# Designing a minibinder against a DUF2487 family protein

The target is a DUF2487 family protein: MKWTKQDLQQYVQAKEYIDTIILPLIPFHFLTDSSLEKDAFQREVLSVFIRELEKEITGRVMLCPDYNYLKSADKKTEVVRINSWVENIRSQPFDHFFFITADSGWKKFDQAMQGTLIWNPHIVTESMQAREKQSVVHSQVQQVGELIRSYWQDDK

Starting minibinder: MRRRRRLRRRRRRAKLYYEAYIFYTYFYLAKQGLISAEEVAEEIKEALDPEEAEFYLKLLARYLNGELTEEELKEQILDFVEAFAEYLEEIEEQ

Predicted structure:
């Protein structure tokens, strides 16, 4: 499910089945002109990955709106803010919180986050052929989906 | 052994195997010339604890130098993940 009018009408009737939050951690910046195109491309690839992941593991998952942050932001401060989002969302009976990022700079904050950080790095490049890009994205979707499903097995 | 400790260890192992998939993919694409081996090395240093990073950096060099097949690379990574998971569990018990 996604945070849309149509899906939220169904969510209200299915709260016992939708127990998993995905919160994408999505960077942007205006720091260096030469990196703008590359970083925008990487953000677009991450958006494709998140969309395909939700399709792969639909049925237990609520895909939240993106947590947008400045690439230069102090991640220690962002963790505090992200944790306040989690506290608010926990007013509903969600059992699992996954933060999905391509930015390895988050990994050192993993223990401080109130959920599970999944690092899905930017492997896909603009120079790859379309078949190669699709194959890498598909493989990443399957591997992250398998990891999330392993957390669900603990419920049973 | 407590259920919470067993659960934490299983989840940590699952994440270690997931990261092993990531680095196997990086190594393969770097050898094909599709991504920069230097960038892969920088990601290893940033993403991993020093002991893990040391293993993957040495393994990357061996693989790029033609010392390992893809199957041998997978075997080396999987053996390391199992040993490293056991090492982390031992440290927790101290």
């Amino acid at each position: 499910m996604k945070w849309t009018k149509q899906d939220l009408q169904q969510y209200v009737q299915a709260k016992e089945y939708i127990d998993t939050i995905i919160l994408p951690l999505i960077p942007f910046h205006f720091l260096t002109d030469s990196s703008l195109e590359k970083d925008a491309f990487q953000r677009e690839v991450l958006s494709v990955f998140i969309r395909e992941l939700e399709k792969e593991i639909t049925g237990r998952v609520m895909l939240c709106p993106d947590y947008n942050y400045l690439k230069s932001a102090d991640k220690k401060t962002e963790v505090v803010r992200i944790n306040s989002w989690v506290e608010n969302i926990r007013s509903q009976p969600f059992d699992h919180f996954f933060f999905i990022t391509a930015d390895s700079g988050w990994k050192k904050f993993d223990q401080a986050m109130q959920g599970t950080l999944i690092w899905n790095p930017h492997i896909v490049t603009e120079s790859m052929q379309a078949r190669e890009k699709q194959s890498v994205v598909h493989s990443q979707v399957q591997q992250v989906g398998e990891l999330i499903r392993s957390y669900w097995q603990d419920d049973k | 052994m407590r259920r919470r400790r067993r659960l934490r260890r299983r989840r940590r192992r699952a994440k270690l195997y997931y990261e092993a998939y990531i680095f196997y993919t990086y190594f393969y694409l770097a050898k094909q010339g599709l991504i920069s081996a230097e960038e892969v090395a920088e990601e290893i240093k940033e993403a991993l604890d020093p002991e893990e990073a040391e293993f993957y950096l040495k393994l990357l060099a061996r693989y790029l130098n033609g010392e390992l097949t893809e199957e041998e690379l997978k075997e080396q990574i999987l053996d390391f993940v199992e040993a490293f998971a056991e090492y982390l569990e031992e440290i927790e018990e101290q």

All structures and outcomes here are model predictions, untested by experiment.

## 1. Lys15Gly + Tyr18Ala

Problem: In the starting binder, our first template, Lys15 on helix 1 forms a salt bridge with target Asp110, hydrogen-bonds to the Leu117 backbone and touches Leu147. Binder Tyr18 nestles against target Ile118, Trp119, Gln143, Val144 and Leu147. Would swapping the template for Lys15Gly + Tyr18Ala improve predicted binding?

Solution: No, a large setback. Gly15 makes no lasting contact, and Ala18 only grazes target Leu147. Uncovering this largely hydrophobic patch probably hurts, though the changes cannot be judged separately.

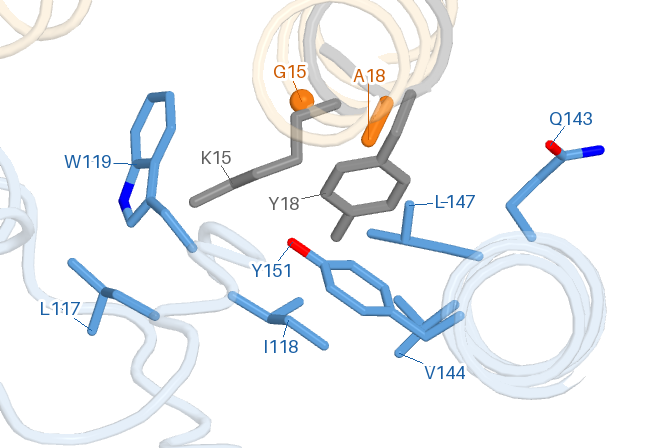
Tyr18Ala and Lys15Gly, with old side chains gray, new ones orange and target residues, including Ile118, Trp119 and Leu147, blue. These views use one predicted model apiece and draw its polar contacts as dashes; the text goes by what most predictions agree on, which may be fewer bonds.

## 2. Tyr18Phe + Ile22Val + Tyr26Phe

Problem: Binder Tyr18 also hydrogen-bonds to the target's Trp119 backbone. Further along helix 1, Ile22 touches target Trp119 and Pro121, and Tyr26 touches target Pro121 and Ile123. Is Tyr18Phe + Ile22Val + Tyr26Phe predicted to be stronger, weaker or unchanged?

Solution: Essentially unchanged, so the template stays. Phe18 loses target Trp119 but keeps its other partners, while Val22 and Phe26 keep theirs. Both hydroxyls appear dispensable.

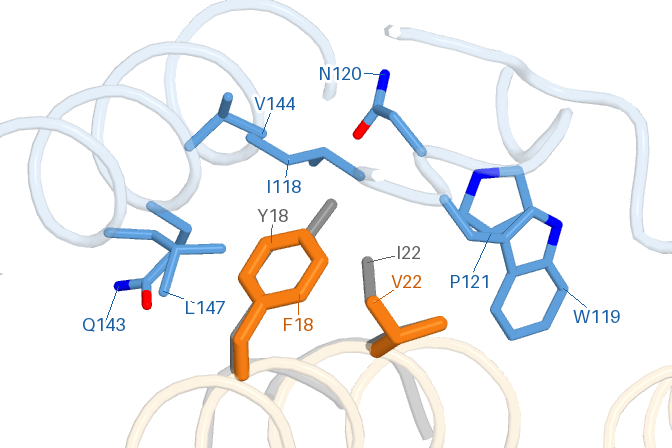
Tyr18Phe and Ile22Val beside target Ile118, Trp119, Pro121 and Leu147.

## 3. Arg11Tyr + Lys15Leu + Ile22Lys

Problem: On helix 1, Arg11 rests on target Tyr151 and pairs with Asp154, Lys15 pairs with target Asp110, and Ile22 covers target Trp119 and Pro121. Suppose Arg11Tyr + Lys15Leu + Ile22Lys is introduced. What happens to binding?

Solution: It is predicted to weaken greatly. The binder shifts: Tyr11 hydrogen-bonds to target Gln111, Leu15 touches target Leu147, and Lys22 hydrogen-bonds to target Asn120 and Gln143. Lost salt bridges and a charge placed on nonpolar surface may both contribute.

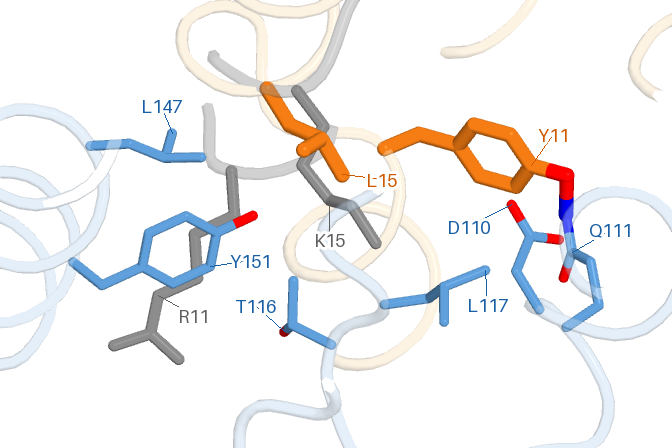
Arg11Tyr and Lys15Leu near target Gln111, Leu147 and Tyr151, with the old binder laid onto the new pose.

## 4. Lys15Phe + Leu34Tyr + Glu46Ser

Problem: Binder Lys15 pairs with target Asp110, loop residue Leu34 touches target Glu132, and Glu46 on helix 2 hydrogen-bonds to target Ser104 near the like-charged Asp103. Is Lys15Phe + Leu34Tyr + Glu46Ser a predicted gain or loss?

Solution: Neither one. Phe15 lies against target Thr116, Ile118, Leu147 and Tyr151, Tyr34 reaches target Ser127, Met128 and Glu132, and Ser46 keeps the hydrogen bond. New packing may offset the lost salt bridge.

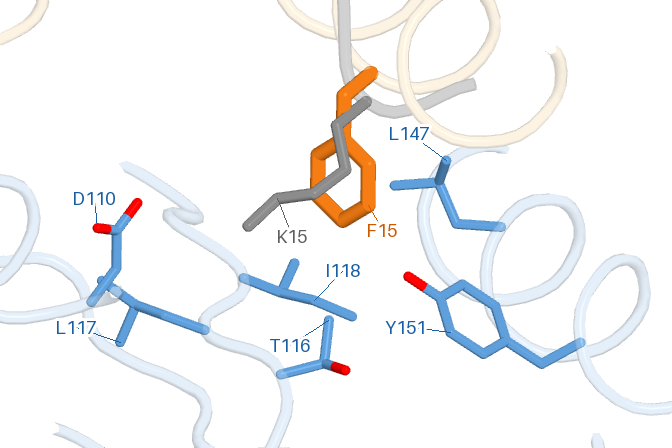
Lys15Phe among target Asp110, Thr116, Ile118, Leu147 and Tyr151.

## 5. Tyr26Val + Ile35Leu

Problem: Binder Tyr26 covers target Pro121 and Ile123, while Ile35 in the loop brushes target Ile123, Thr125 and Met128. Would Tyr26Val + Ile35Leu improve on the template's predicted binding?

Solution: No, it is a lateral move. Val26 scarcely reaches target Ile123, but Leu35 settles against it, perhaps compensating.

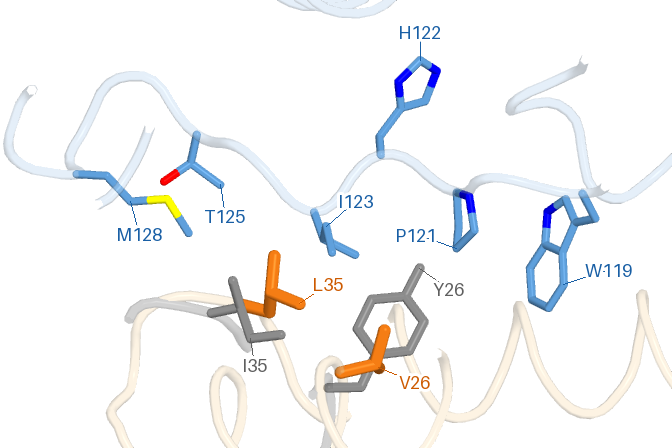
Tyr26Val and Ile35Leu near target Pro121, Ile123 and Met128.

## 6. Lys15Glu + Leu29Phe + Ala47Pro

Problem: Binder Lys15 pairs with target Asp110, Leu29 on helix 1 skims target Ile123, Met128 and Val136, and Ala47 on helix 2 meets target Lys107 and Trp119. Sort Lys15Glu + Leu29Phe + Ala47Pro: stronger, weaker or unchanged?

Solution: Predicted weaker. Phe29 engages the patch that leucine skimmed and Pro47 keeps alanine's contacts, but Glu15 turns to target Tyr151, and binder Arg10 loses its salt bridge to target Asp154. The reversed charge or proline's strain on a helix could be responsible.

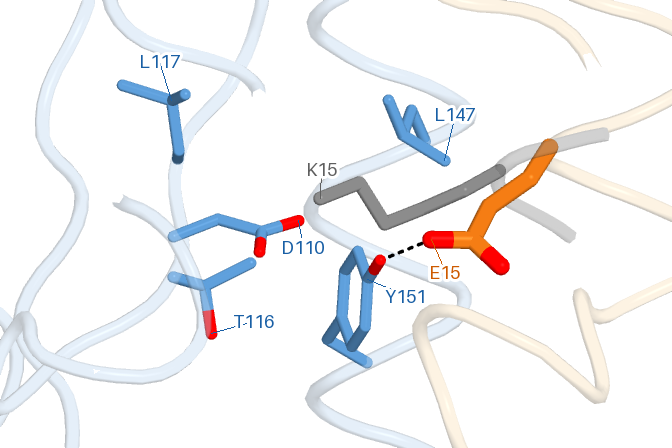
Lys15Glu near target Asp110, Leu147 and Tyr151.

## 7. Arg10Ser + Arg11Asp + Tyr18Gln

Problem: Binder Arg10 and Arg11 both pair with target Asp154, and Tyr18 fills the patch around target Ile118. Suppose the binder receives Arg10Ser + Arg11Asp + Tyr18Gln. How does binding respond?

Solution: Predicted binding falls sharply. Ser10 hydrogen-bonds to target Asp154, but Asp11 brings a like charge beside it. Gln18 keeps the bond to the target's Trp119 backbone yet packs only against Leu147, suggesting that this bond cannot stand in for a ring.

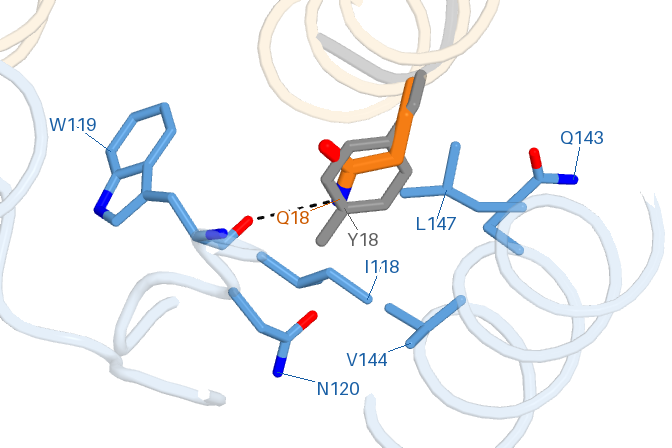
Tyr18Gln facing target Ile118, Trp119, Val144 and Leu147.

## 8. Tyr26Met + Leu29Tyr

Problem: Binder Tyr26 sits on target Pro121 and Ile123, and Leu29 hardly reaches target Ile123, Met128 and Val136. Would Tyr26Met + Leu29Tyr be a gain or a loss for predicted binding?

Solution: A gain, and this design becomes the template. Met26 preserves the old contacts, Tyr29 presses against target Met128 and Val136, and the binder's Leu34 backbone hydrogen-bonds to target Thr125. A flexible methionine and a larger neighbor may fit this hydrophobic surface better together.

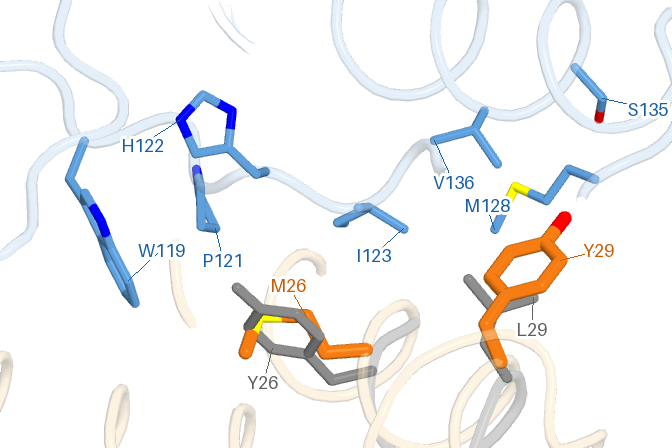
Tyr26Met and Leu29Tyr beside target Pro121, Ile123, Met128 and Val136.

## 9. Arg11His + Tyr18Met + Ala47Glu

Problem: Binder Arg11 pairs with target Asp154, Tyr18 spans target Trp119 and the Leu147 patch, and Ala47 touches target Lys107 and Trp119. Would switching to Arg11His + Tyr18Met + Ala47Glu improve predicted binding?

Solution: No, a setback. His11 trades the salt bridge for a hydrogen bond, Met18 loses target Trp119, and Glu47 hydrogen-bonds to target Ser104. Target Lys107 switches from binder Glu19 to Asp49. The missing ring or crowding at position 47 may explain the loss.

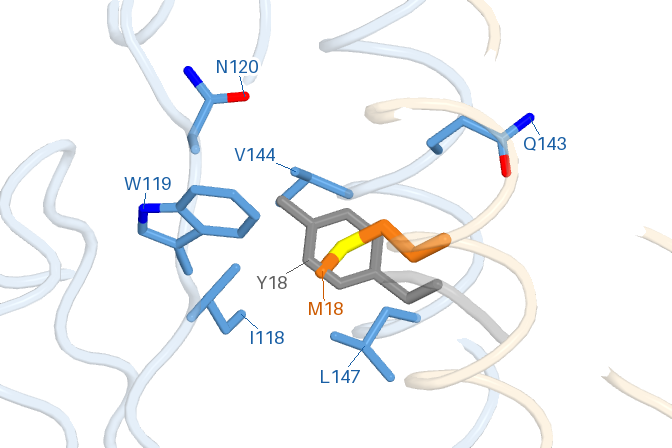
Tyr18Met near target Ile118, Trp119, Gln143 and Leu147.

## 10. Arg11Glu + Glu43Lys

Problem: Binder Arg11 pairs with target Asp154, while Glu43 on helix 2 hydrogen-bonds to target Ser104 and touches Trp119. Does Arg11Glu + Glu43Lys belong under stronger, weaker or unchanged?

Solution: Weaker, by prediction. Glu11 keeps only target Tyr151, and Lys43 lies along target Trp119 and Pro121 without the hydrogen bond. The reversals probably cost more in polar contacts than they return in packing.

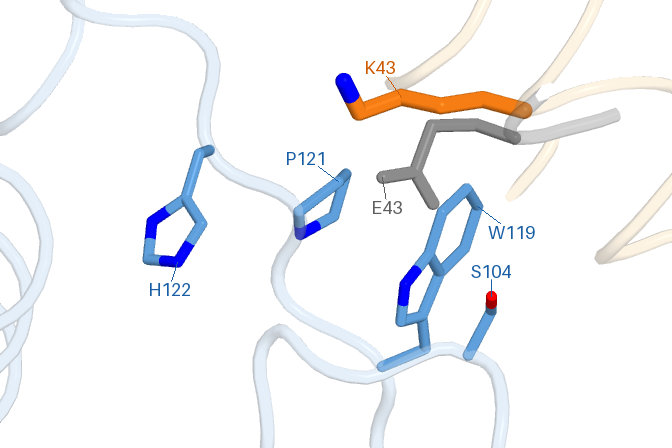
Glu43Lys beside target Ser104, Trp119 and Pro121.

## 11. Tyr18Phe + Glu19Gly + Glu43Ser

Problem: Binder Tyr18 bonds to the target's Trp119 backbone, neighboring Glu19 pairs with target Lys107, and Glu43 bonds to target Ser104. Suppose we introduce Tyr18Phe + Glu19Gly + Glu43Ser. What happens to predicted binding?

Solution: Probably very little. Those polar links vanish, but Phe18 retains most of the ring's packing, binder Met26 gains target Trp119, and binder Tyr29 gains target Ile123. Nonpolar contact seems to make up the difference.

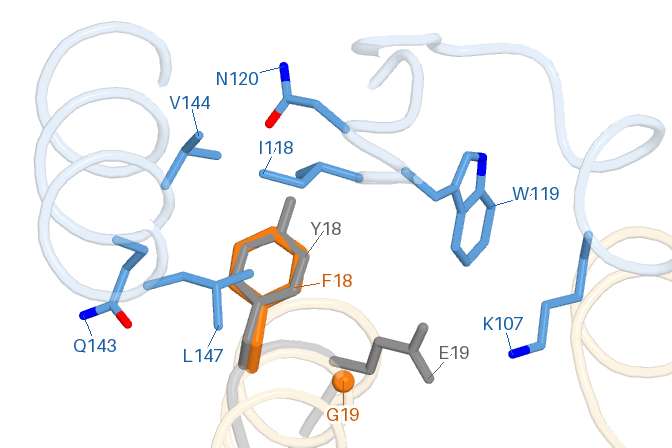
Tyr18Phe and Glu19Gly near target Lys107, Trp119 and Leu147.

## 12. Leu7Val + Arg11Leu + Phe23Trp

Problem: On helix 1, Leu7 touches target Asp154, Arg11 engages target Tyr151 and Asp154, and Phe23 leans on target Trp119. Is Leu7Val + Arg11Leu + Phe23Trp a predicted gain or loss?

Solution: Neither. Val7 and Trp23 keep the same partners, and Leu11 rests on target Tyr151. The salt bridge at position 11 therefore seems replaceable, perhaps by suitable hydrophobic contact.

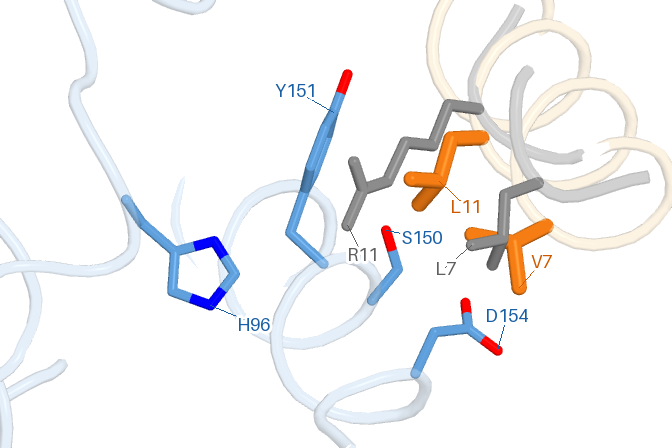
Arg11Leu and Leu7Val near target Tyr151 and Asp154.

## 13. Arg3Glu + Arg11Thr + Tyr29Phe

Problem: Early in helix 1, Arg3 grazes target Asp154 and Lys156. Binder Arg11 pairs with target Asp154, and Tyr29 covers target Met128 and Val136. Would Arg3Glu + Arg11Thr + Tyr29Phe improve on the template?

Solution: No, a predicted setback. Glu3 has no stable partner, and Thr11 keeps only target Tyr151. Phe29 touches target Ile123, Met128 and Val136, so its contacts explain no loss. Reduced positive charge near target Asp154 may matter.

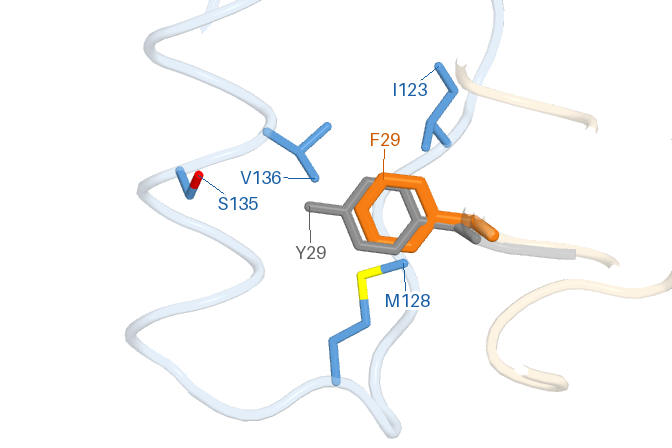
Tyr29Phe against target Ile123, Met128 and Val136.

## 14. Leu34Lys + Glu46Asp

Problem: The binder's Leu34 backbone bonds to target Thr125, and Glu46 contacts target Ser104 and Gly105 near Asp103. Sort Leu34Lys + Glu46Asp: stronger, weaker or unchanged?

Solution: About unchanged in the prediction. Lys34 loses the backbone bond but forms a salt bridge with target Glu132, while Asp46 scarcely reaches target Ser104. These effects may cancel, or each may be small.

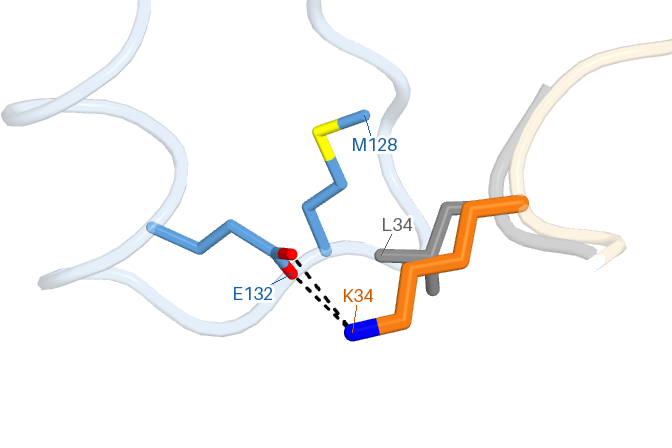
Leu34Lys near target Met128 and Glu132.

## 15. Arg9Gln + Lys15Met + Ile22Met

Problem: On helix 1, Arg9 has no lasting target contact, Lys15 engages target Asp110, Leu117 and Leu147, and Ile22 now touches only target Pro121. Suppose Arg9Gln + Lys15Met + Ile22Met is introduced. What happens to binding?

Solution: It is predicted to improve, and the changes are kept. Gln9 stays clear of the target, Met15 retains only target Leu147, and Met22 extends from target Pro121 to Gln140 and Gln143. That longer reach plausibly helps, although no design isolates it.

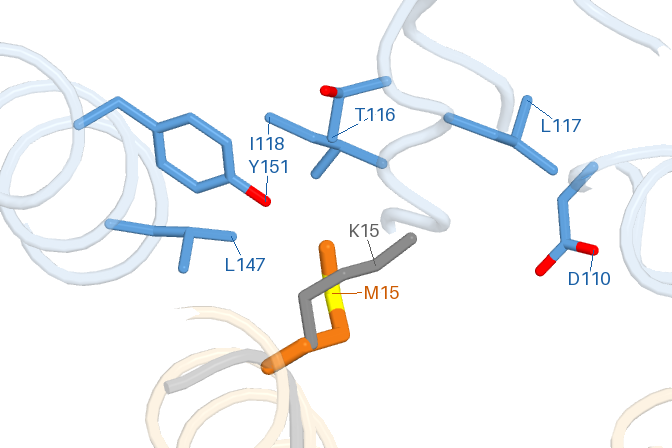
Lys15Met near target Asp110, Leu117 and Leu147.

## The resulting design and what the target favors

The best design carries Arg9Gln + Lys15Met + Ile22Met + Tyr26Met + Leu29Tyr. It is predicted to bind far better than the start, with a confidently modelled interface.

Final sequence: MRRRRRLRQRRRRAMLYYEAYMFYTMFYYAKQGLISAEEVAEEIKEALDPEEAEFYLKLLARYLNGELTEEELKEQILDFVEAFAEYLEEIEEQ

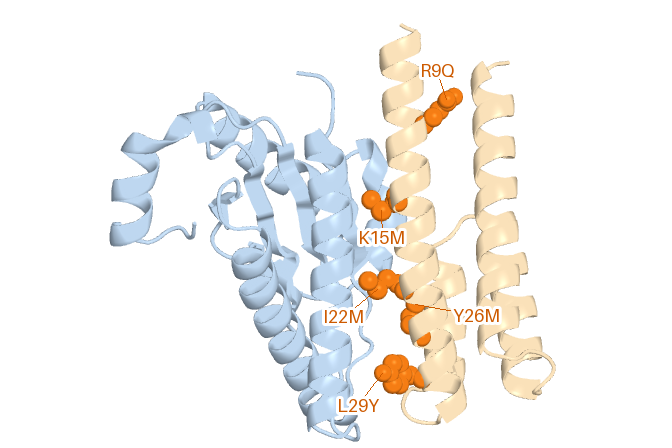
The final complex, with the target pale blue, the binder pale orange and side chains that differ from the start as orange spheres.

Because every design combines changes, single-position preferences are inferences. The predictions favor a largely hydrophobic face on binder helix 1, with tyrosine or phenylalanine at 18 against target Ile118, Val144 and Leu147. They favor methionines at 22 and 26 around target Pro121, and tyrosine at 29 against target Met128 and Val136. Binder position 15 accepts methionine or phenylalanine as well as lysine.

Toward the edges, they favor arginines at binder positions 10 and 11 near target Asp154, though leucine is tolerated at 11, and a small alanine at 47 against target Lys107 and Trp119. Binder positions 19, 34 and 46 appear forgiving.

The predictions argue against removing the binder's ring at 18, placing acids at 11 or 15, adding lysine at 22 or 43, and putting proline or glutamate at 47.